Student: What is the target?

Tutor: It is a DUF3263 domain-containing protein from an unclassified Rhodococcus, possibly just one domain of it. The site is a mostly helical surface with exposed aromatic side chains next to an acidic patch.

Student: Here is the target sequence: MLLKSDRAILDFALKWLPWGGGSDEDIMVGFGLSAVQFYSRLQAFLDSGARPQDLNETNVVELYRLCNSHLAQVRRLRK

And here is the starting binder, a nanobody: QVKLQESGGGLVQPGGSLRLSCASSVPLSSLKAMGWYRQAPGKQRELVAGITGRGTTVYADSVKGRFTISRDDAKNTVFLQMNSLTTEDTAVYYCNALRRVGVLIEQYWGQGTQVTVSS

In silico complex, binder last:
Amino acid sequence: MLLKSDRAILDFALKWLPWGGGSDEDIMVGFGLSAVQFYSRLQAFLDSGARPQDLNETNVVELYRLCNSHLAQVRRLRK
Amino acid sequence: QVKLQESGGGLVQPGGSLRLSCASSVPLSSLKAMGWYRQAPGKQRELVAGITGRGTTVYADSVKGRFTISRDDAKNTVFLQMNSLTTEDTAVYYCNALRRVGVLIEQYWGQGTQVTVSS
């Protein structure tokens, strides 16, 4: 099921995708989420297999790269 | 609601330079980011260079060291200095802006300006 908040997270991520993602500040202002929370939720959405008609295969690949980059960065810092 | 007007495109020989300008109908301080995209025939539109409201810049790998993005807040204008041009740089160049409106990020485009690099 596609929640309205998941739609908003997807839309935000798509607009900022060419820029390497939106800022942590803009994510907090728009969603009340930390970057980790935002990208974890975006990744969970992608993992669910939900594919709205306006989400093409190229964007899915790039969105996974975006999530992995931001979440891997956090994992490195936890050491 | 945000109007963007490009200028400065044209025909240039390989190795030459051009400077593109994009005038905004609103103060640049009201925008989260401005940038330049390009689209060559048969290719997808790609971000070439961008500058955020805080002054952070991004560049496509293919243009690093050759292109420079800058802004003049007093003139509400963003510039793209393009040096050492090659035929691979031939494309329509579009100005782009991102603006926060409440919880939304809105995206605005100019009409594009043609850059042709040819002998």

How do they meet?

Tutor: No experiment stands behind what follows, since both the structures and the verdicts on binding are computed. Numbering runs sequentially along each chain, without an antibody scheme.

The binder's A33, L47 and V58 gather around target W19, while its K32, A33, L98 and I105 surround target W16. Binder K32 and R100 form salt bridges with target D26. Each mutant is compared with the current lead, initially this design.

Student: What does T52→K do in CDR2?

Tutor: It gives a predicted gain and becomes the current lead. Threonine makes no steady contact, whereas lysine lies against target W19 and hydrogen-bonds to the backbone of W19 and G21. Its length probably brings the amino group within reach of those carbonyls.

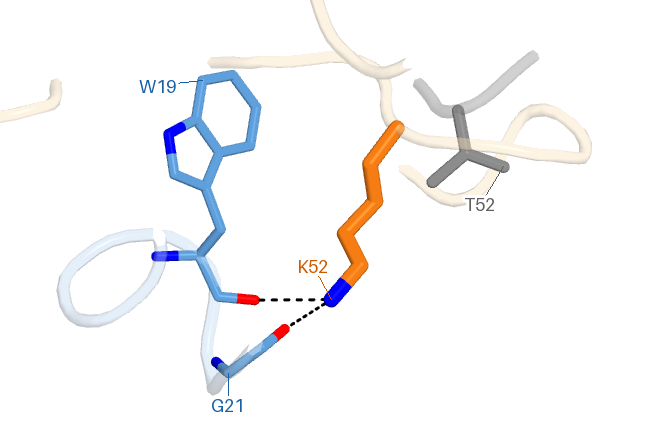
Binder T52→K near target W19 and G21, with the old side chain gray, the new one orange and target residues blue. Throughout, dashed lines are the polar contacts of just the one model drawn; some don't hold up in repeat predictions, and the text doesn't count them.

Student: And R100→W, in CDR3?

Tutor: The predicted loss is large. Arginine touches target D26 and V29, holding D26 through both a salt bridge and a backbone hydrogen bond. Tryptophan cannot supply the charge, which may be why no reliable binding arrangement emerges.

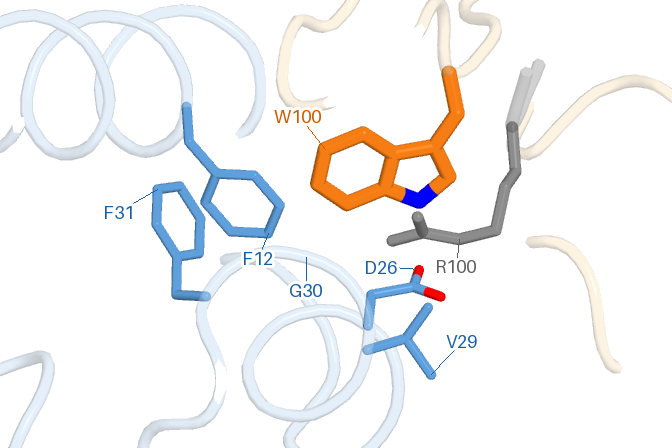
Binder R100→W near target F12, D26, V29, G30 and F31.

Student: What about L98→K, also in CDR3?

Tutor: It is expected to hurt badly. Leucine nestles against target W16 and W19, and the lysine mutant cannot be placed with confidence. Burying a charge in this greasy spot is probably costly.

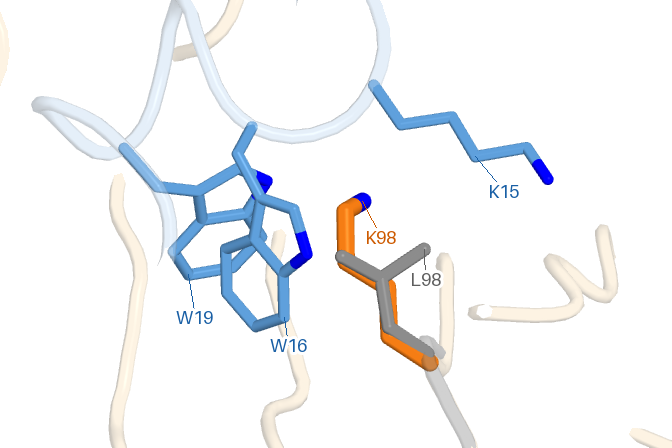
Binder L98→K, overlaid on the earlier pose, near target K15, W16 and W19.

Student: How does K32→R fare in CDR1?

Tutor: Predicted binding is essentially unchanged, so lysine stays. Either residue touches target W16 and forms the salt bridge with D26. Arginine also leans on D26, but binder Y37 loses contact with target P18.

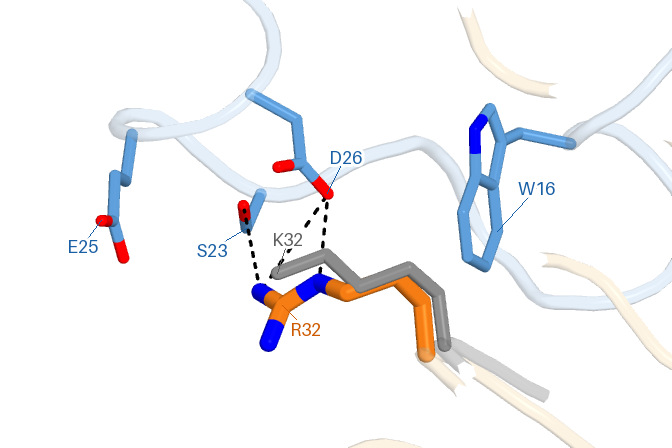
Binder K32→R near target W16, S23, E25 and D26.

Student: What happens with K52→Y?

Tutor: Predicted affinity is far lower, and the docking becomes uncertain. A rigid ring presumably cannot follow lysine's path along target W19 to the backbone of W19 and G21.

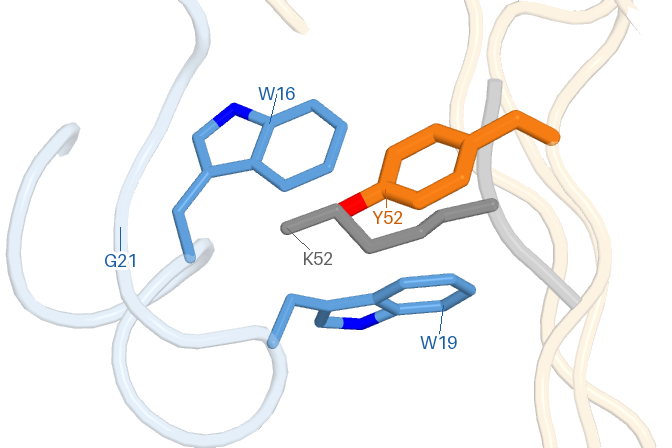
Binder K52→Y near target W16, W19 and G21.

Student: And I105→D, in CDR3?

Tutor: That is predicted to be very harmful, leaving no dependable pose. Isoleucine rests against target F12, K15 and W16, with a backbone hydrogen bond to K15. Aspartate likely gives up that hydrophobic cover while bringing negative charge near target D26.

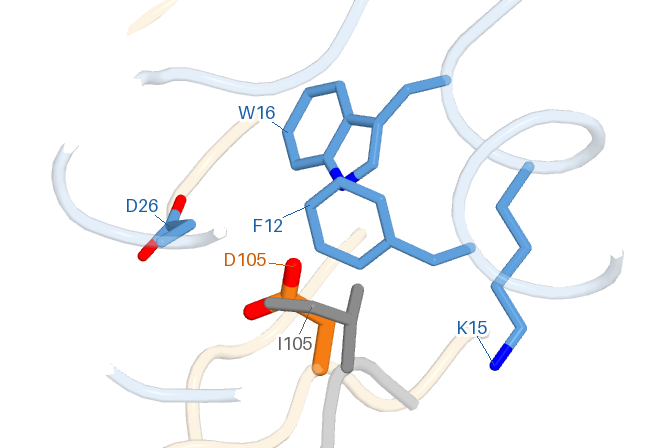
Binder I105→D, overlaid on the earlier pose, near target F12, K15, W16 and D26.

Student: What of M34→F + G102→V, in CDR1 and CDR3?

Tutor: Together they bring a large predicted loss, with no trustworthy complex. Binder M34 only grazes target W19, and G102 only grazes target V29. Added bulk might disturb the nanobody's core or loop shape, but neither change can be singled out.

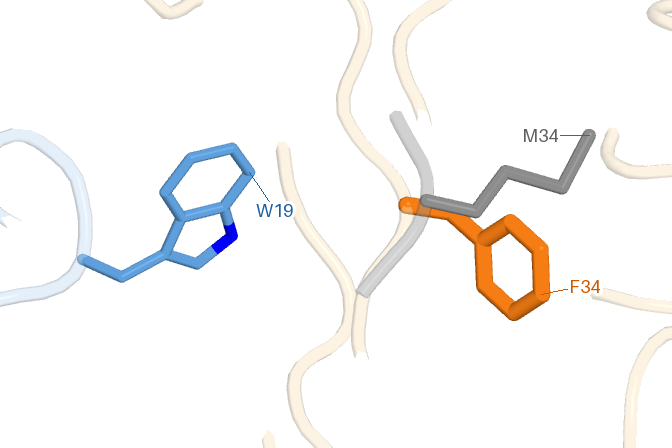
Binder M34→F near target W19.

Student: How about I105→M?

Tutor: Predicted binding is improved, and this becomes the current lead. Methionine keeps the contacts with target F12 and W16 and the backbone bond to K15, while trading the side contact with K15 for one with D26. Its flexible chain may fit this surface better.

Binder K32 also settles against D26, although K52 loses its bond to target G21 and L98 its contact with W19.

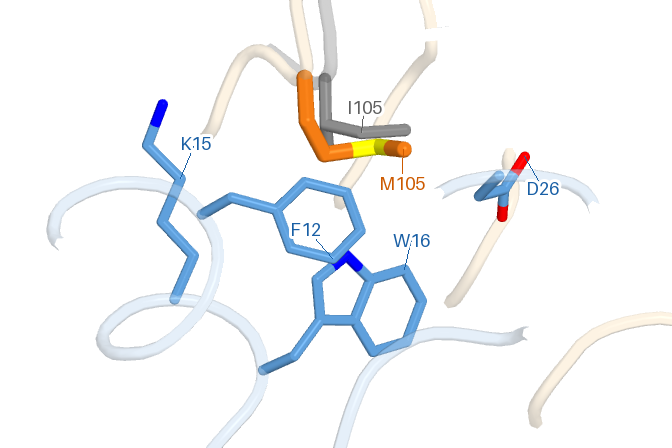
Binder I105→M near target F12, K15, W16 and D26.

Student: What does L98→K do with M105 present?

Tutor: Predicted binding is again sharply reduced, with no settled pose. Leucine still lies against target W16 in the current lead, and a charge seems just as unwelcome there.

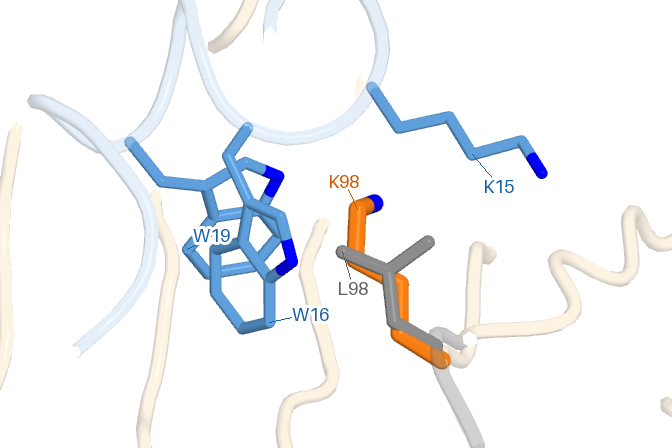
Binder L98→K, overlaid on the earlier pose, near target K15, W16 and W19.

Student: And K32→R in this background?

Tutor: Here it is a predicted loss. Arginine keeps lysine's contacts with target W16 and D26, salt bridge included, and binder K52 even regains its bond to target G21. The contacts do not explain the drop.

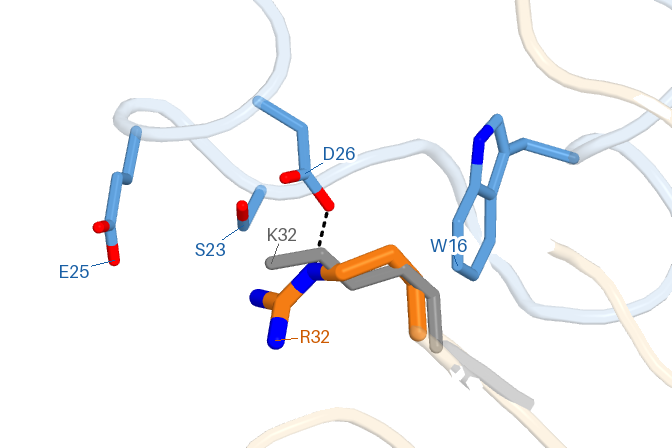
Binder K32→R near target W16, S23, E25 and D26.

Student: What about R100→W on the current lead?

Tutor: It is predicted to be harmful, though less so than before. Tryptophan lies against target F12, D26 and G30 and hydrogen-bonds to D26, while binder L98 regains target W19. However, arginine's salt bridge and V29 contact vanish, and binder K32 and M105 no longer press against D26. The new packing apparently cannot make up for that.

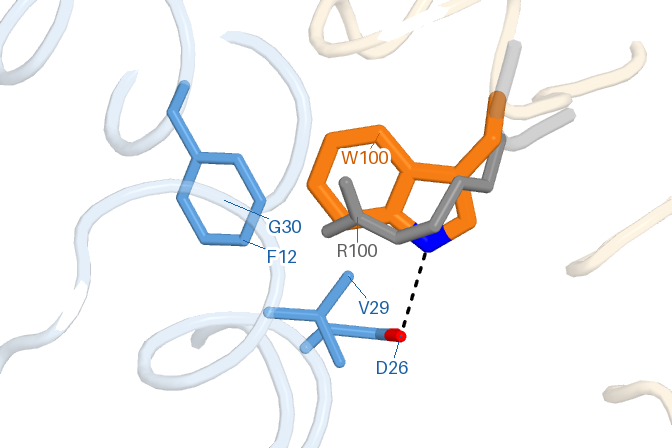
Binder R100→W near target F12, D26, V29 and G30.

Student: How does L98→S turn out?

Tutor: Predicted affinity falls steeply, and the binder has no clear placement. Serine is uncharged but too small and polar to cover target W16 as leucine does. That suggests this position needs hydrophobic bulk, beyond simply avoiding charge.

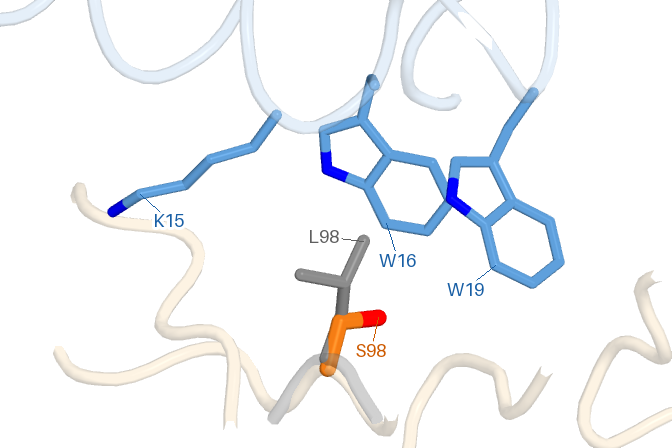
Binder L98→S, overlaid on the earlier pose, near target K15, W16 and W19.

Student: And I51→V + L98→K?

Tutor: The pair is expected to hurt greatly, and gives no credible pose. Binder I51, in CDR2, hardly reaches target W19, while L98 sits against W16. L98→K is severely harmful alone in the predictions, so this says little about valine.

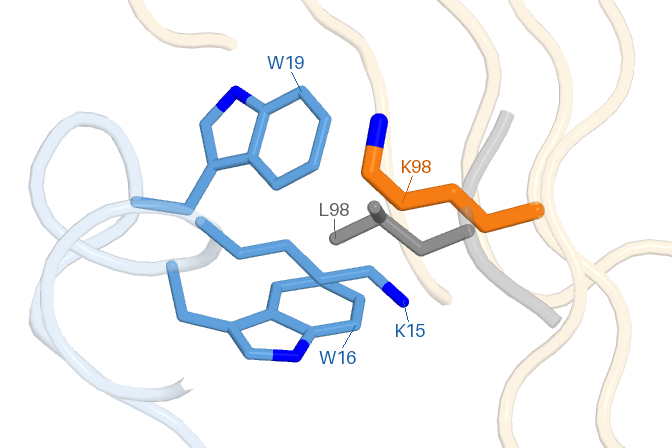
Binder L98→K near target K15, W16 and W19.

Student: What comes of I51→F + V58→K, both in CDR2?

Tutor: Predicted affinity is higher, and both changes enter the current lead. Position 51 still only brushes target W19, and K58 lies against that ring as valine did, as lysine's hydrocarbon stem allows.

The new contacts are elsewhere: binder K52 reaches target W16 and recovers its bond to G21, and binder L98 meets target K15. The binder may be seated slightly differently, but neither change can take the credit alone.

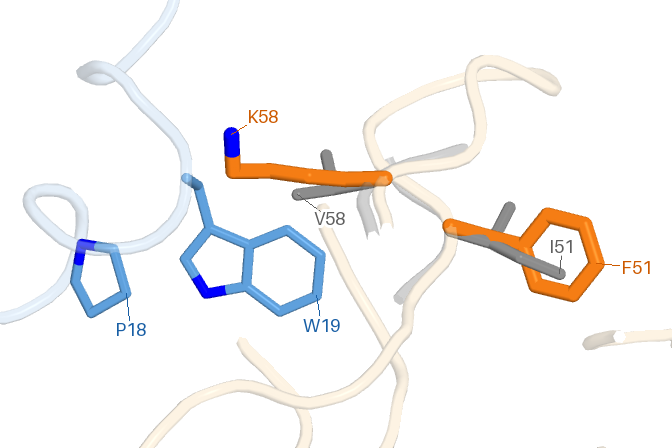
Binder I51→F + V58→K near target P18 and W19.

Student: What does M105→V do?

Tutor: It gives a predicted loss. Valine keeps target W16 and the backbone bond to K15, but appears too short to reach F12 and D26. Binder K32 also stops pressing against D26 and Q107 loses K15, while V103 gains target V29.

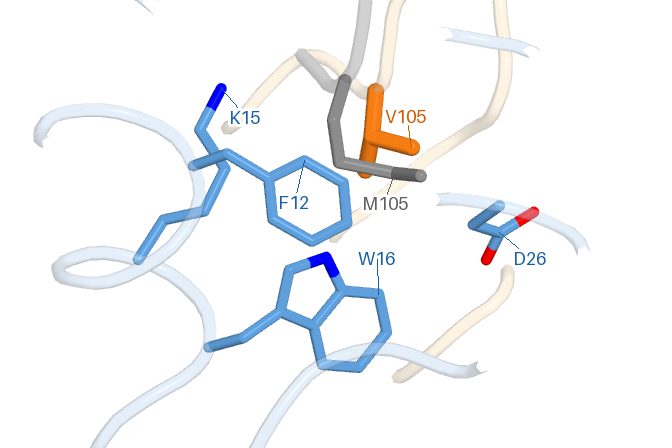
Binder M105→V near target F12, K15, W16 and D26.

Student: And the reversion K52→T?

Tutor: Predicted binding is reduced. Threonine touches target W19 but loses W16 and the hydrogen bonds to the W19 and G21 backbone. Binder R100 regains its bond to the target D26 backbone, which seems not to compensate for lysine's reach.

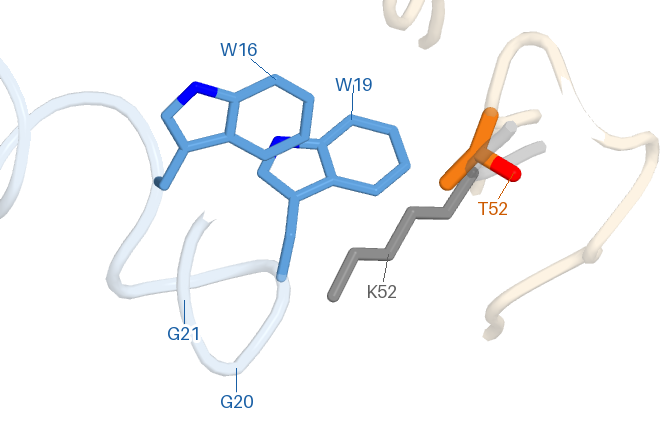
Binder K52→T near target W16, W19, G20 and G21.

Student: How about R100→D?

Tutor: The predicted loss is severe, with no convincing arrangement left. Arginine pairs with target D26 and touches V29. Aspartate removes that salt bridge and probably repels D26 and the neighbouring E25.

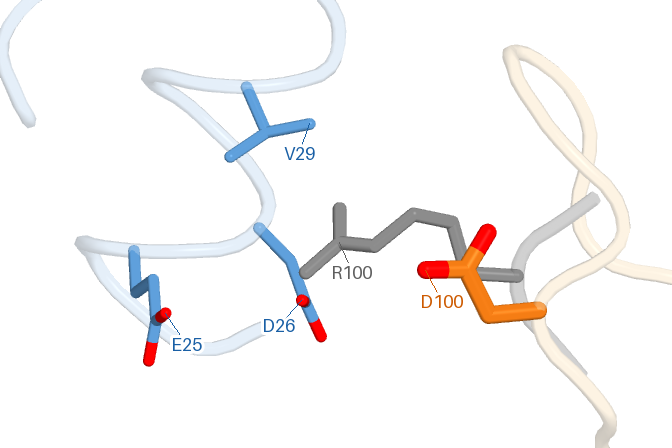
Binder R100→D near target E25, D26 and V29.

Student: What about V103→L, in CDR3?

Tutor: It is predicted to be harmless but no real help, so valine stays. Both side chains merely skim target V29 and G30, so the extra carbon seems to find little to grip.

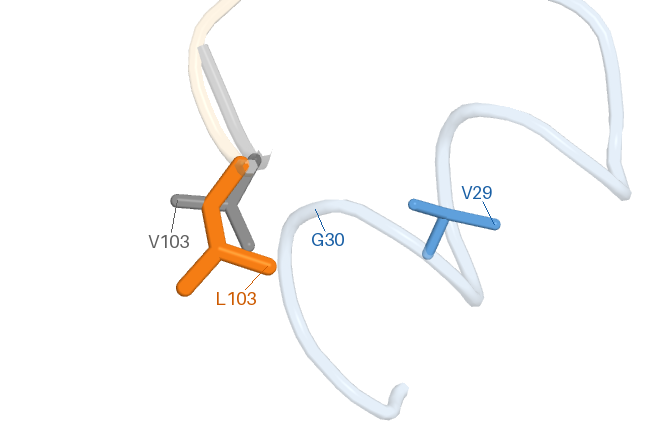
Binder V103→L near target V29 and G30.

Student: And L98→I?

Tutor: Predicted affinity is lower. Both residues touch target K15 and W16, so the contacts offer no explanation. Isoleucine branches closer to the backbone and may fit less comfortably.

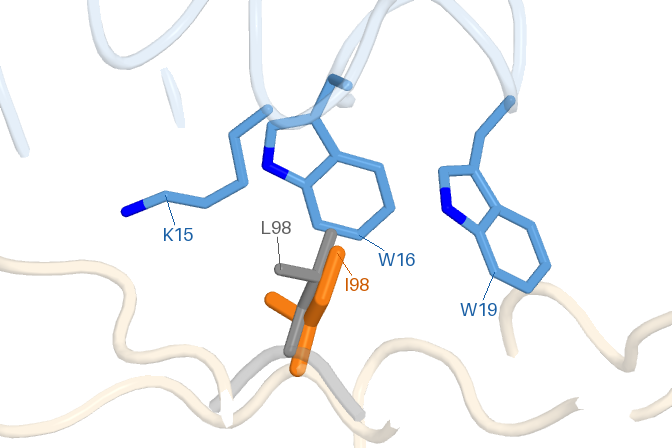
Binder L98→I near target K15, W16 and W19.

Student: Which design comes out best overall?

Tutor: The one carrying I51→F + T52→K + V58→K + I105→M. Its predicted binding is far better than the starting design's, and its interface is modelled with confidence.

Its sequence is: QVKLQESGGGLVQPGGSLRLSCASSVPLSSLKAMGWYRQAPGKQRELVAGFKGRGTTKYADSVKGRFTISRDDAKNTVFLQMNSLTTEDTAVYYCNALRRVGVLMEQYWGQGTQVTVSS

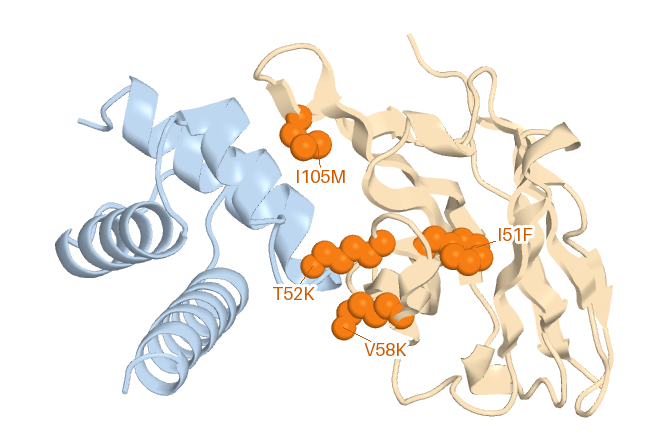
The final complex, with the target pale blue, the binder pale orange and side chains that differ from the start as orange spheres.

Student: So what does this target want from a binder?

Tutor: The predictions favor covering target W16 and W19, with positive charge facing D26. At binder position 98 they prefer leucine against W16, and at 105 a long, flexible methionine spanning target F12, W16 and D26. Binder R100 and K32 supply the salt bridges to D26, while K52 reaches the target backbone at W19 and G21.

Around these, binder A33, Y37, L47 and K58 enclose target W19, and Q107 touches target K15. F51 and K58 are supported only as a pair.

The predictions argue against lysine, serine or even isoleucine at binder position 98, aspartate or valine at 105, aspartate or tryptophan at 100, and tyrosine or threonine at 52. Arginine at 32 brings no predicted advantage, and M34→F + G102→V is best avoided as a combination.